# Designing a nanobody against a surface-adhesin protein E-like domain

Our target is a surface-adhesin protein E-like domain-containing protein from Neisseriaceae.

Target sequence: MKNRILLSLCLASTPVLADNWLVYEDGAALQLAIDPASIWRENGRIHFVNQERFTLRQKDAKLGISYHIRRLSGWADCSKYQYVFVGANFYTASGRNVYTQMFPLPEYDWAWQPVDQGSVAAAMMREVCRLGRTAQSKKIQ

Starting nanobody, numbered sequentially along the chain: QVQLVESGGGLVQVGGSLRLSCVVSGSFSKYASMGWYRQAPGKRREMVADIQPGGLEFYAGSVKGRFTISRDNAKKTSYLQMNNVKPEDTGVYYCRLVGKKEYWGQGTQVTVSS

Predicted starting complex, target first:
Amino acid sequence: MKNRILLSLCLASTPVLADNWLVYEDGAALQLAIDPASIWRENGRIHFVNQERFTLRQKDAKLGISYHIRRLSGWADCSKYQYVFVGANFYTASGRNVYTQMFPLPEYDWAWQPVDQGSVAAAMMREVCRLGRTAQSKKIQ
Amino acid sequence: QVQLVESGGGLVQVGGSLRLSCVVSGSFSKYASMGWYRQAPGKRREMVADIQPGGLEFYAGSVKGRFTISRDNAKKTSYLQMNNVKPEDTGVYYCRLVGKKEYWGQGTQVTVSS
């Protein structure tokens, strides 16, 4: 009578790095990260994408959506140490896009935000400006 | 000269609701961001909520889902609707306007009683 040993393959859960995101804040309810691939220089500013990943499903009553992930497109002025967000994409936990919000304002009208000491924005700007020092300029073809 | 005047603060019971208003006098741009900050005794002033031109909203994790920021550009006013308030919401609430320049209000006290 041959005993068969059932080998259960335990898949080791690897850390989920969604699209090589650089995490700069990691809390129980919210993770914040920068997409290094979104970094480029244009007209003396640094383009970036900031991701908010929520542990719990978020609802936005004004937009009529539910989401786990909000990705914010923005610009950093690393010489003046200011930033601005110009668009948002909202996703389910599985990464399906559920809403895109664009702010069709000319650059002249952007509300550049100062960076408060010790804030989450200060942590964000440290990473964006660090990555921006070696980033490629966006080429116009 | 730009001035920001907060109103609507006061005493509110735990679990209750309160609405703060911030009126801008003087020059106002619909392209400025409008925000609410708070300071509890012995703590640093912290962001509570911010609303950008175009309607993008930001909230501190501790208030998201309970507080709602809005703006009425015709009235030069931002609002903070505070629902299901907690004792840790106690503090002085400051309005902030950020456009070409940055402006702060003088603050309004919110006290959450148990």

Every structure and every verdict on binding here comes from computation, with no experimental measurement behind it.

## 1. G55V

We begin with G55V in the binder's CDR2, and the predicted effect is strongly negative. Our reference, the best design so far, is the starting nanobody, where G55 only grazes the target's Q101 and F103. With valine, the complex cannot be modelled reliably. The loop may need glycine's flexibility, or lack room for a branched side chain. We keep glycine.

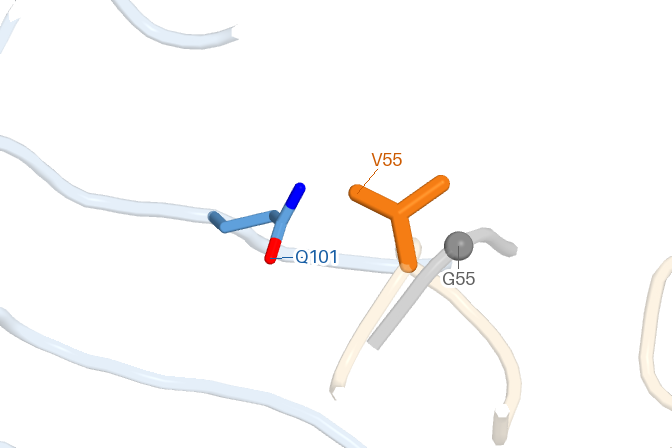
G55V near the target's Q101, with the old side chain in gray, the new one in orange and target residues in blue. Only one of the repeated predictions is pictured each time, with dashes for its possible hydrogen bonds; the discussion ignores those that don't recur across predictions.

## 2. L56V

Next door, L56V has a strongly negative predicted effect. The leucine rests against L72 and F103, hydrophobic residues on the target's strands, and the variant finds no convincing placement. Valine is also hydrophobic, but it is shorter and may not reach them. The reference stands.

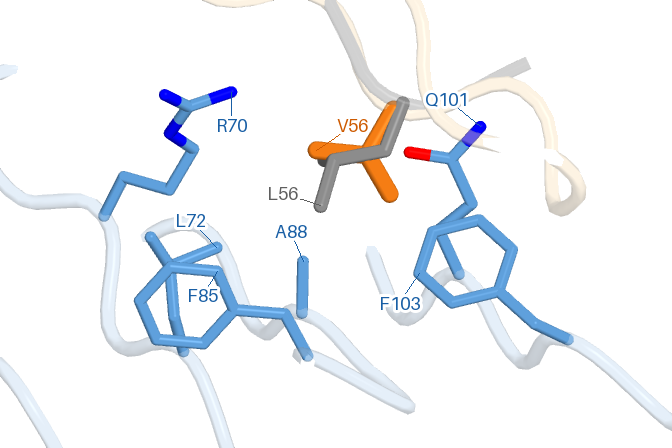
L56V, laid onto the earlier design's pose, with target residues including L72 and F103.

## 3. F58E

For F58E, also in CDR2, the predicted effect is sharply negative. The phenylalanine lies against the target's L72 and F85, and with glutamate we get no dependable model of the complex. Presumably this nonpolar surface is a poor place to bury a charge. We discard the mutation.

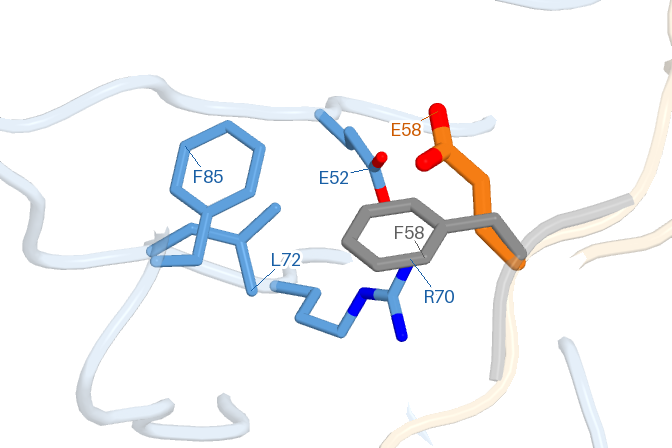
F58E, laid onto the earlier design's pose, with the target's E52, R70, L72 and F85.

## 4. L56Y

Now L56Y, whose predicted effect is heavily negative. Leucine's contacts with the target's L72 and F103 give way to an uncertain binding mode. A rigid ring with a polar tip may fit badly where a compact hydrocarbon sat, so leucine stays.

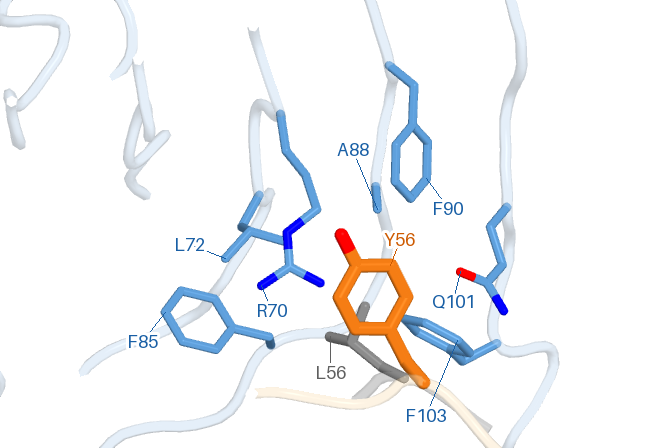
L56Y, laid onto the earlier design's pose, with target residues including L72, F85 and F103.

## 5. E57D

Shortening an acidic CDR2 residue with E57D gives a strongly negative predicted effect. E57 leans on the target's K62 and forms a salt bridge with it, while its backbone hydrogen-bonds to R70. It also sits near the like charge of the target's D60. Aspartate keeps the charge, yet yields no trustworthy complex, which suggests that reach or backbone preference matters too. We retain glutamate.

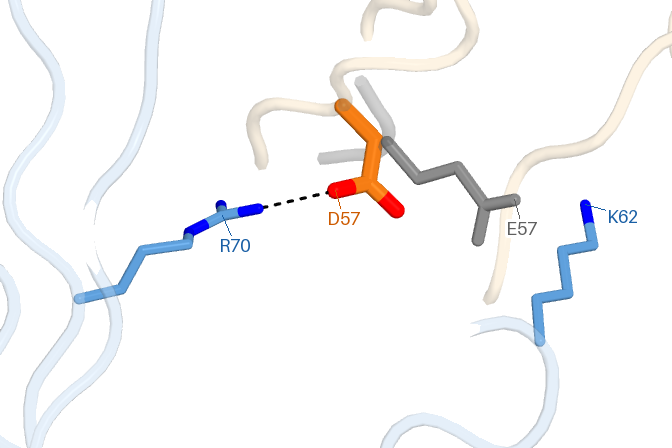
E57D with the target's K62 and R70.

## 6. E102Q

We move to CDR3 for E102Q, and the predicted effect is positive. Glutamate and glutamine both just brush the target's P114, so the contacts do not explain the gain. Removing a negative charge might help in the region of the target's D116, but that is a guess. This design becomes the reference.

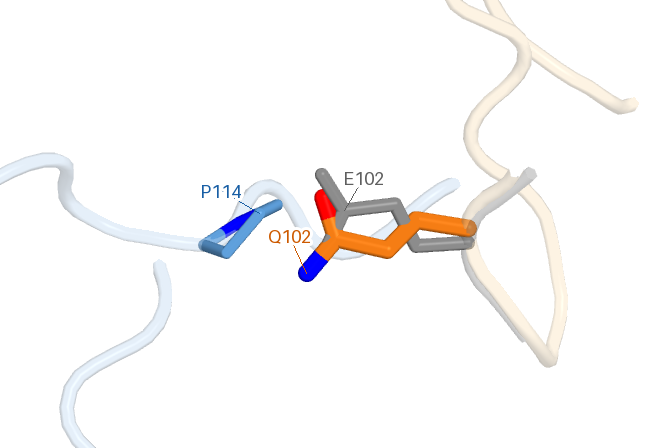
E102Q with the target's P114.

## 7. L56A

Back in CDR2, the predicted effect of L56A is strongly negative, and no credible binding mode emerges. Alanine removes most of the side chain that met the target's L72 and F103, probably leaving that hydrophobic surface unfilled. We do not carry it forward.

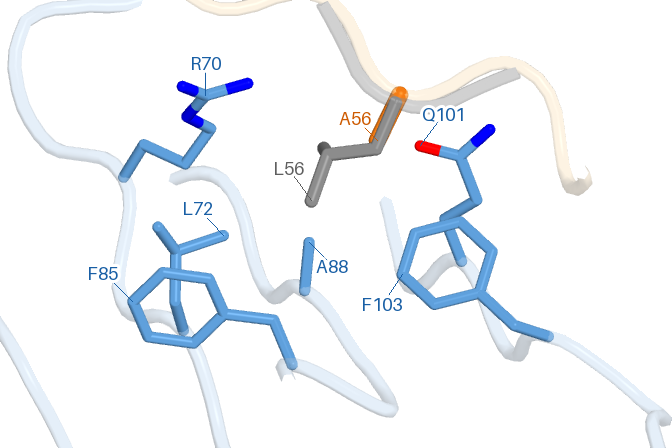
L56A, laid onto the earlier design's pose, with target residues including L72 and F103.

## 8. L56V

L56V returns, this time on the reference carrying E102Q, and its predicted effect is again strongly negative. Here we have a model to inspect. Where leucine nestled against the target's L72 and F103, valine only skims R70, L72 and Q101. The binder shifts, and its framework residue K64 loses its packing against the target's Q58. A shorter side chain apparently unsettles more than its own site. We keep leucine.

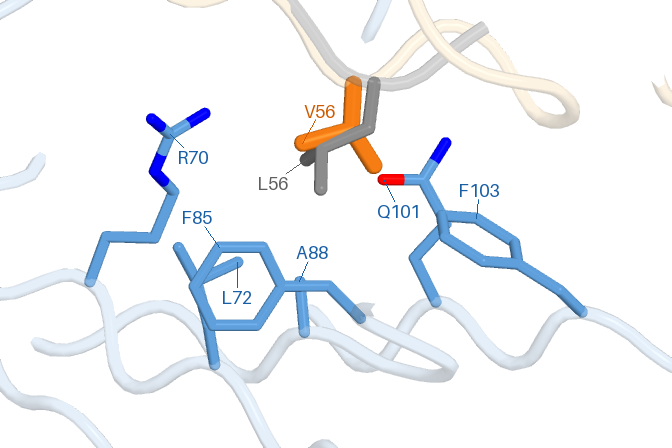
L56V with target residues including R70, L72, Q101 and F103.

## 9. R96K

Take R96K in CDR3: the predicted effect is negative. Arginine forms a salt bridge with D116 in a target loop, whereas lysine loses that bridge and makes only glancing contact with P114. The binder's K64 also stops packing against the target's Q58. The charge is unchanged, so arginine's longer reach and broad guanidinium group are likely what count. The reference holds.

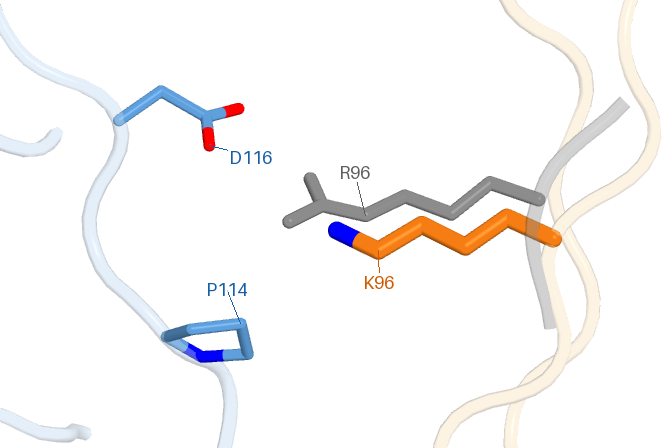
R96K with the target's P114 and D116.

## 10. Y31F

In CDR1, Y31F has an essentially neutral predicted effect. Both rings sit against the target's L105 and D109, which suggests that the ring does the work and the hydroxyl adds little. With nothing gained, the reference keeps tyrosine.

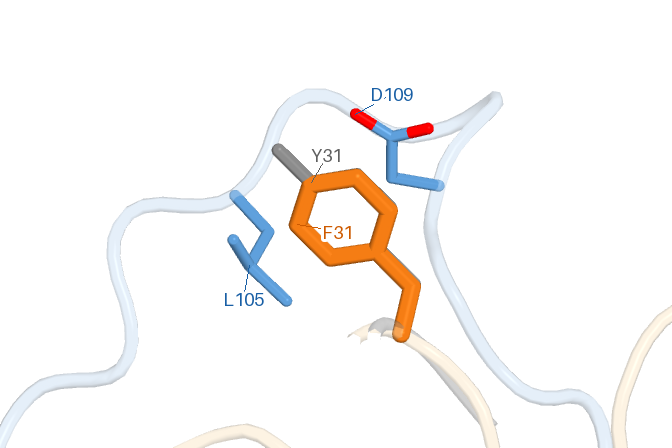
Y31F with the target's L105 and D109.

## 11. Y31H

At the same position, Y31H produces a large negative predicted effect. Histidine loses tyrosine's contacts with the target's L105 and D109 and merely grazes D116. The binder moves, and its V98 comes away from the target's P114. Compared with tyrosine and phenylalanine, this smaller, more polar ring seems a poor partner for L105. We leave it behind.

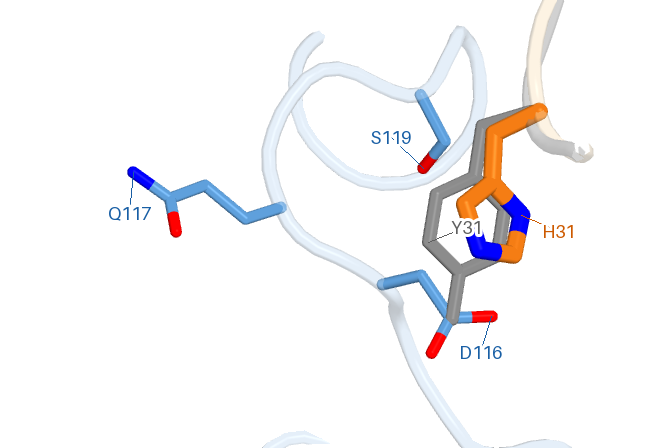
Y31H, with the old binder laid onto the new pose, and the target's D116, Q117 and S119.

## 12. L56M

With L56M in CDR2, the predicted effect is severely negative. Methionine is hydrophobic and close to leucine in size, yet the variant has no reliable placement on the target. Leucine's branched shape may be what fits against the target's L72 and F103. The reference is unchanged.

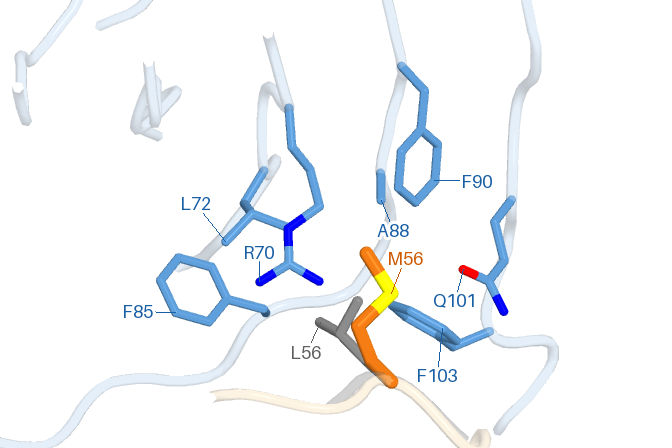
L56M, laid onto the earlier design's pose, with target residues including L72 and F103.

## 13. F58W

What about F58W? Its predicted effect is strongly negative, and the modelled complex is too uncertain to interpret. Tryptophan is still aromatic, but may be too bulky for the spot phenylalanine occupies against the target's L72 and F85. Together with glutamate, this points to a need for both nonpolar character and a suitable size. Phenylalanine remains.

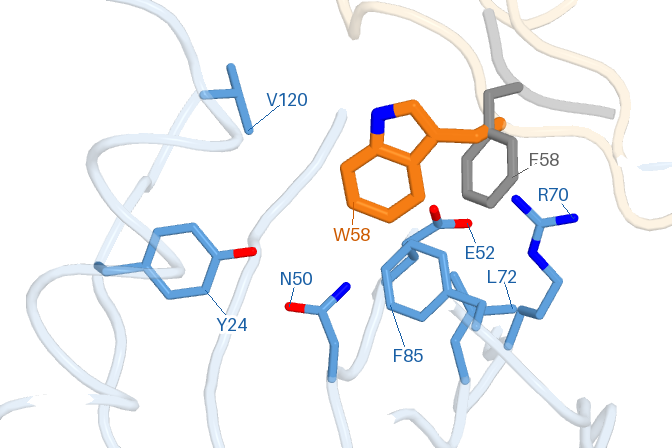
F58W with target residues including R70, L72 and F85.

## 14. P53I

For P53I in CDR2, we find a positive predicted effect. In the reference, proline contacts the target's L105. Isoleucine keeps that contact and also reaches F103, extending the hydrophobic packing.

Other binder residues adjust as well. Q52 now rests against the target's Q113, and the backbone of G54 hydrogen-bonds to Q101. K64 trades its packing against the target's F54 and Q58 for a hydrogen bond to Q58. The gain may reflect both the new side chain and a backbone freed from proline's ring. Our reference now carries P53I/E102Q.

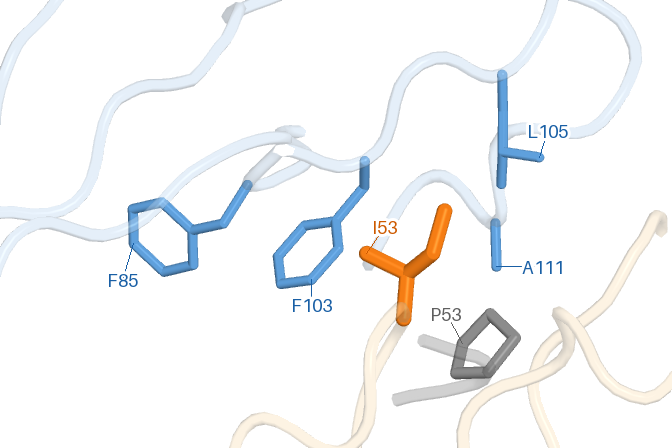
P53I with the target's F85, F103, L105 and A111.

## 15. V98N

The predicted effect of V98N, in CDR3, is strongly negative. Valine sits against Q113 and P114 in a target loop, and with asparagine the binder has no dependable placement. A polar amide is probably a poor substitute for a hydrocarbon beside that proline ring. We stay with valine.

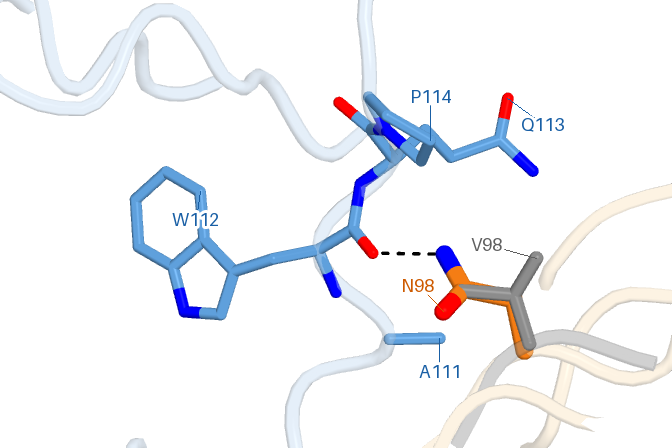
V98N with the target's A111, W112, Q113 and P114.

## 16. L56F

In CDR2, L56F gives a negative predicted effect. Phenylalanine keeps leucine's contacts with the target's L72 and F103 and spreads to F85, V86, G87, A88 and Q101. Notice that touching more need not mean fitting better: the ring may crowd the site. The setback is milder than for the other replacements here, but those lacked P53I, so the comparison is imperfect. Leucine stays in the reference.

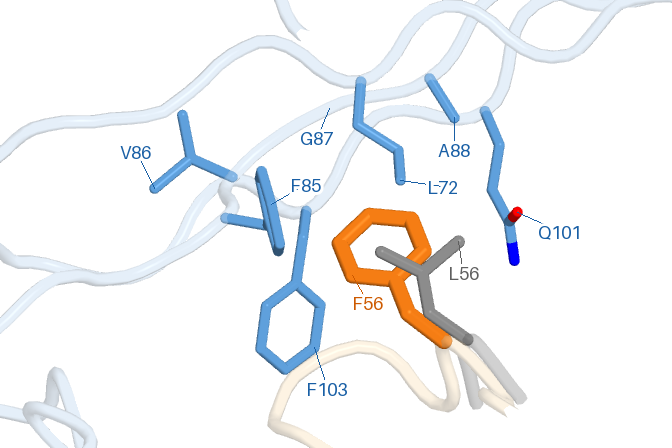
L56F with the target's L72, F85, V86, G87, A88, Q101 and F103.

## 17. F58D

F58D comes out with a strongly negative predicted effect and no believable binding mode. Like glutamate, aspartate replaces the ring that met the target's L72 and F85 with a charge, which probably suits that hydrophobic surface poorly. We set it aside.

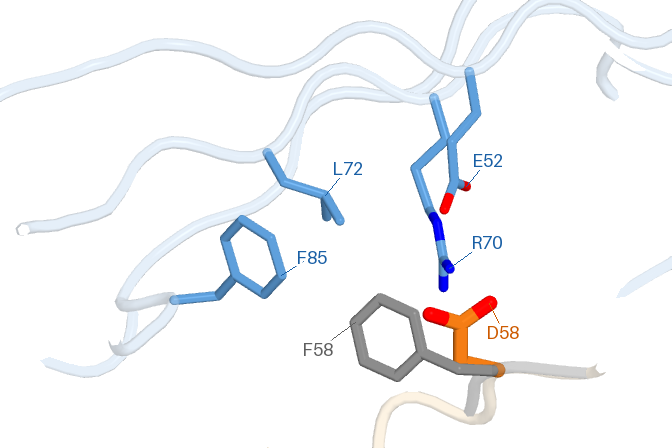
F58D, laid onto the earlier design's pose, with the target's E52, R70, L72 and F85.

## 18. G54W

For G54W in CDR2, the predicted effect is negative. Tryptophan settles against the target's F103 and L105, but glycine's backbone hydrogen bond to Q101 disappears, and the binder's I53 loses contact with F103. The large ring seems to compete for a surface its neighbor already covers. We keep glycine.

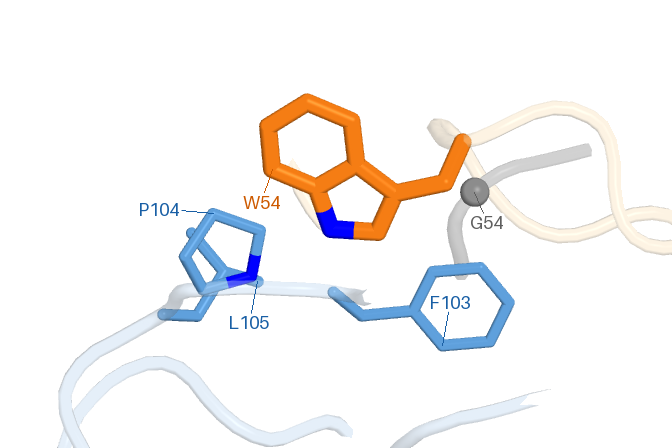
G54W with the target's F103, P104 and L105.

## What this target wants

The best design overall is P53I/E102Q, with a confidently modelled interface and a far better predicted outcome than the starting nanobody.

Final sequence: QVQLVESGGGLVQVGGSLRLSCVVSGSFSKYASMGWYRQAPGKRREMVADIQIGGLEFYAGSVKGRFTISRDNAKKTSYLQMNNVKPEDTGVYYCRLVGKKQYWGQGTQVTVSS

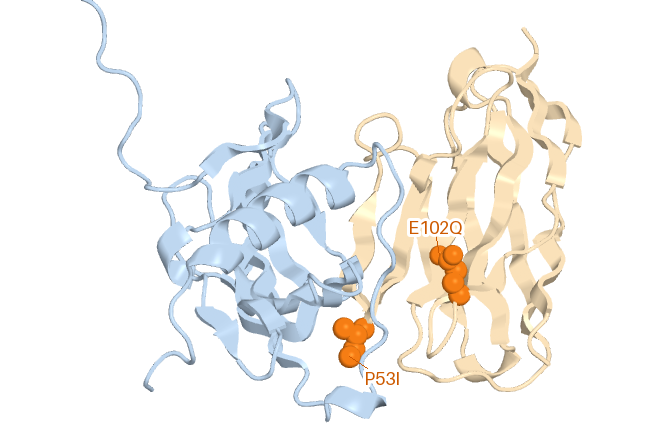
The whole final complex, with the target in pale blue, the binder in pale orange and the side chains that differ from the start as orange spheres.

The predictions favor a closely fitted CDR2 over the target's hydrophobic L72, F85, F103 and L105. On the binder, that means isoleucine at 53, leucine at 56 and phenylalanine at 58, with glycines at 54 and 55. Outside CDR2, they favor tyrosine or phenylalanine at 31 against the target's L105 and D109, and the small, nonpolar V98 against Q113 and P114.

Among polar residues, the predictions prefer the long side chains of the binder's E57 and R96, which form salt bridges with the target's K62 and D116. They also prefer glutamine to glutamate at 102, for reasons the contacts leave open. The binder's S33, R44, K64 and K100 supply modelled hydrogen bonds, but no trial varies them.

The predictions argue against acids or tryptophan at 58, the more polar H31 and N98, shorter salt-bridge partners, and bulk at the CDR2 glycines. Above all, they discourage replacing L56, where smaller, larger and similarly sized side chains all fare worse.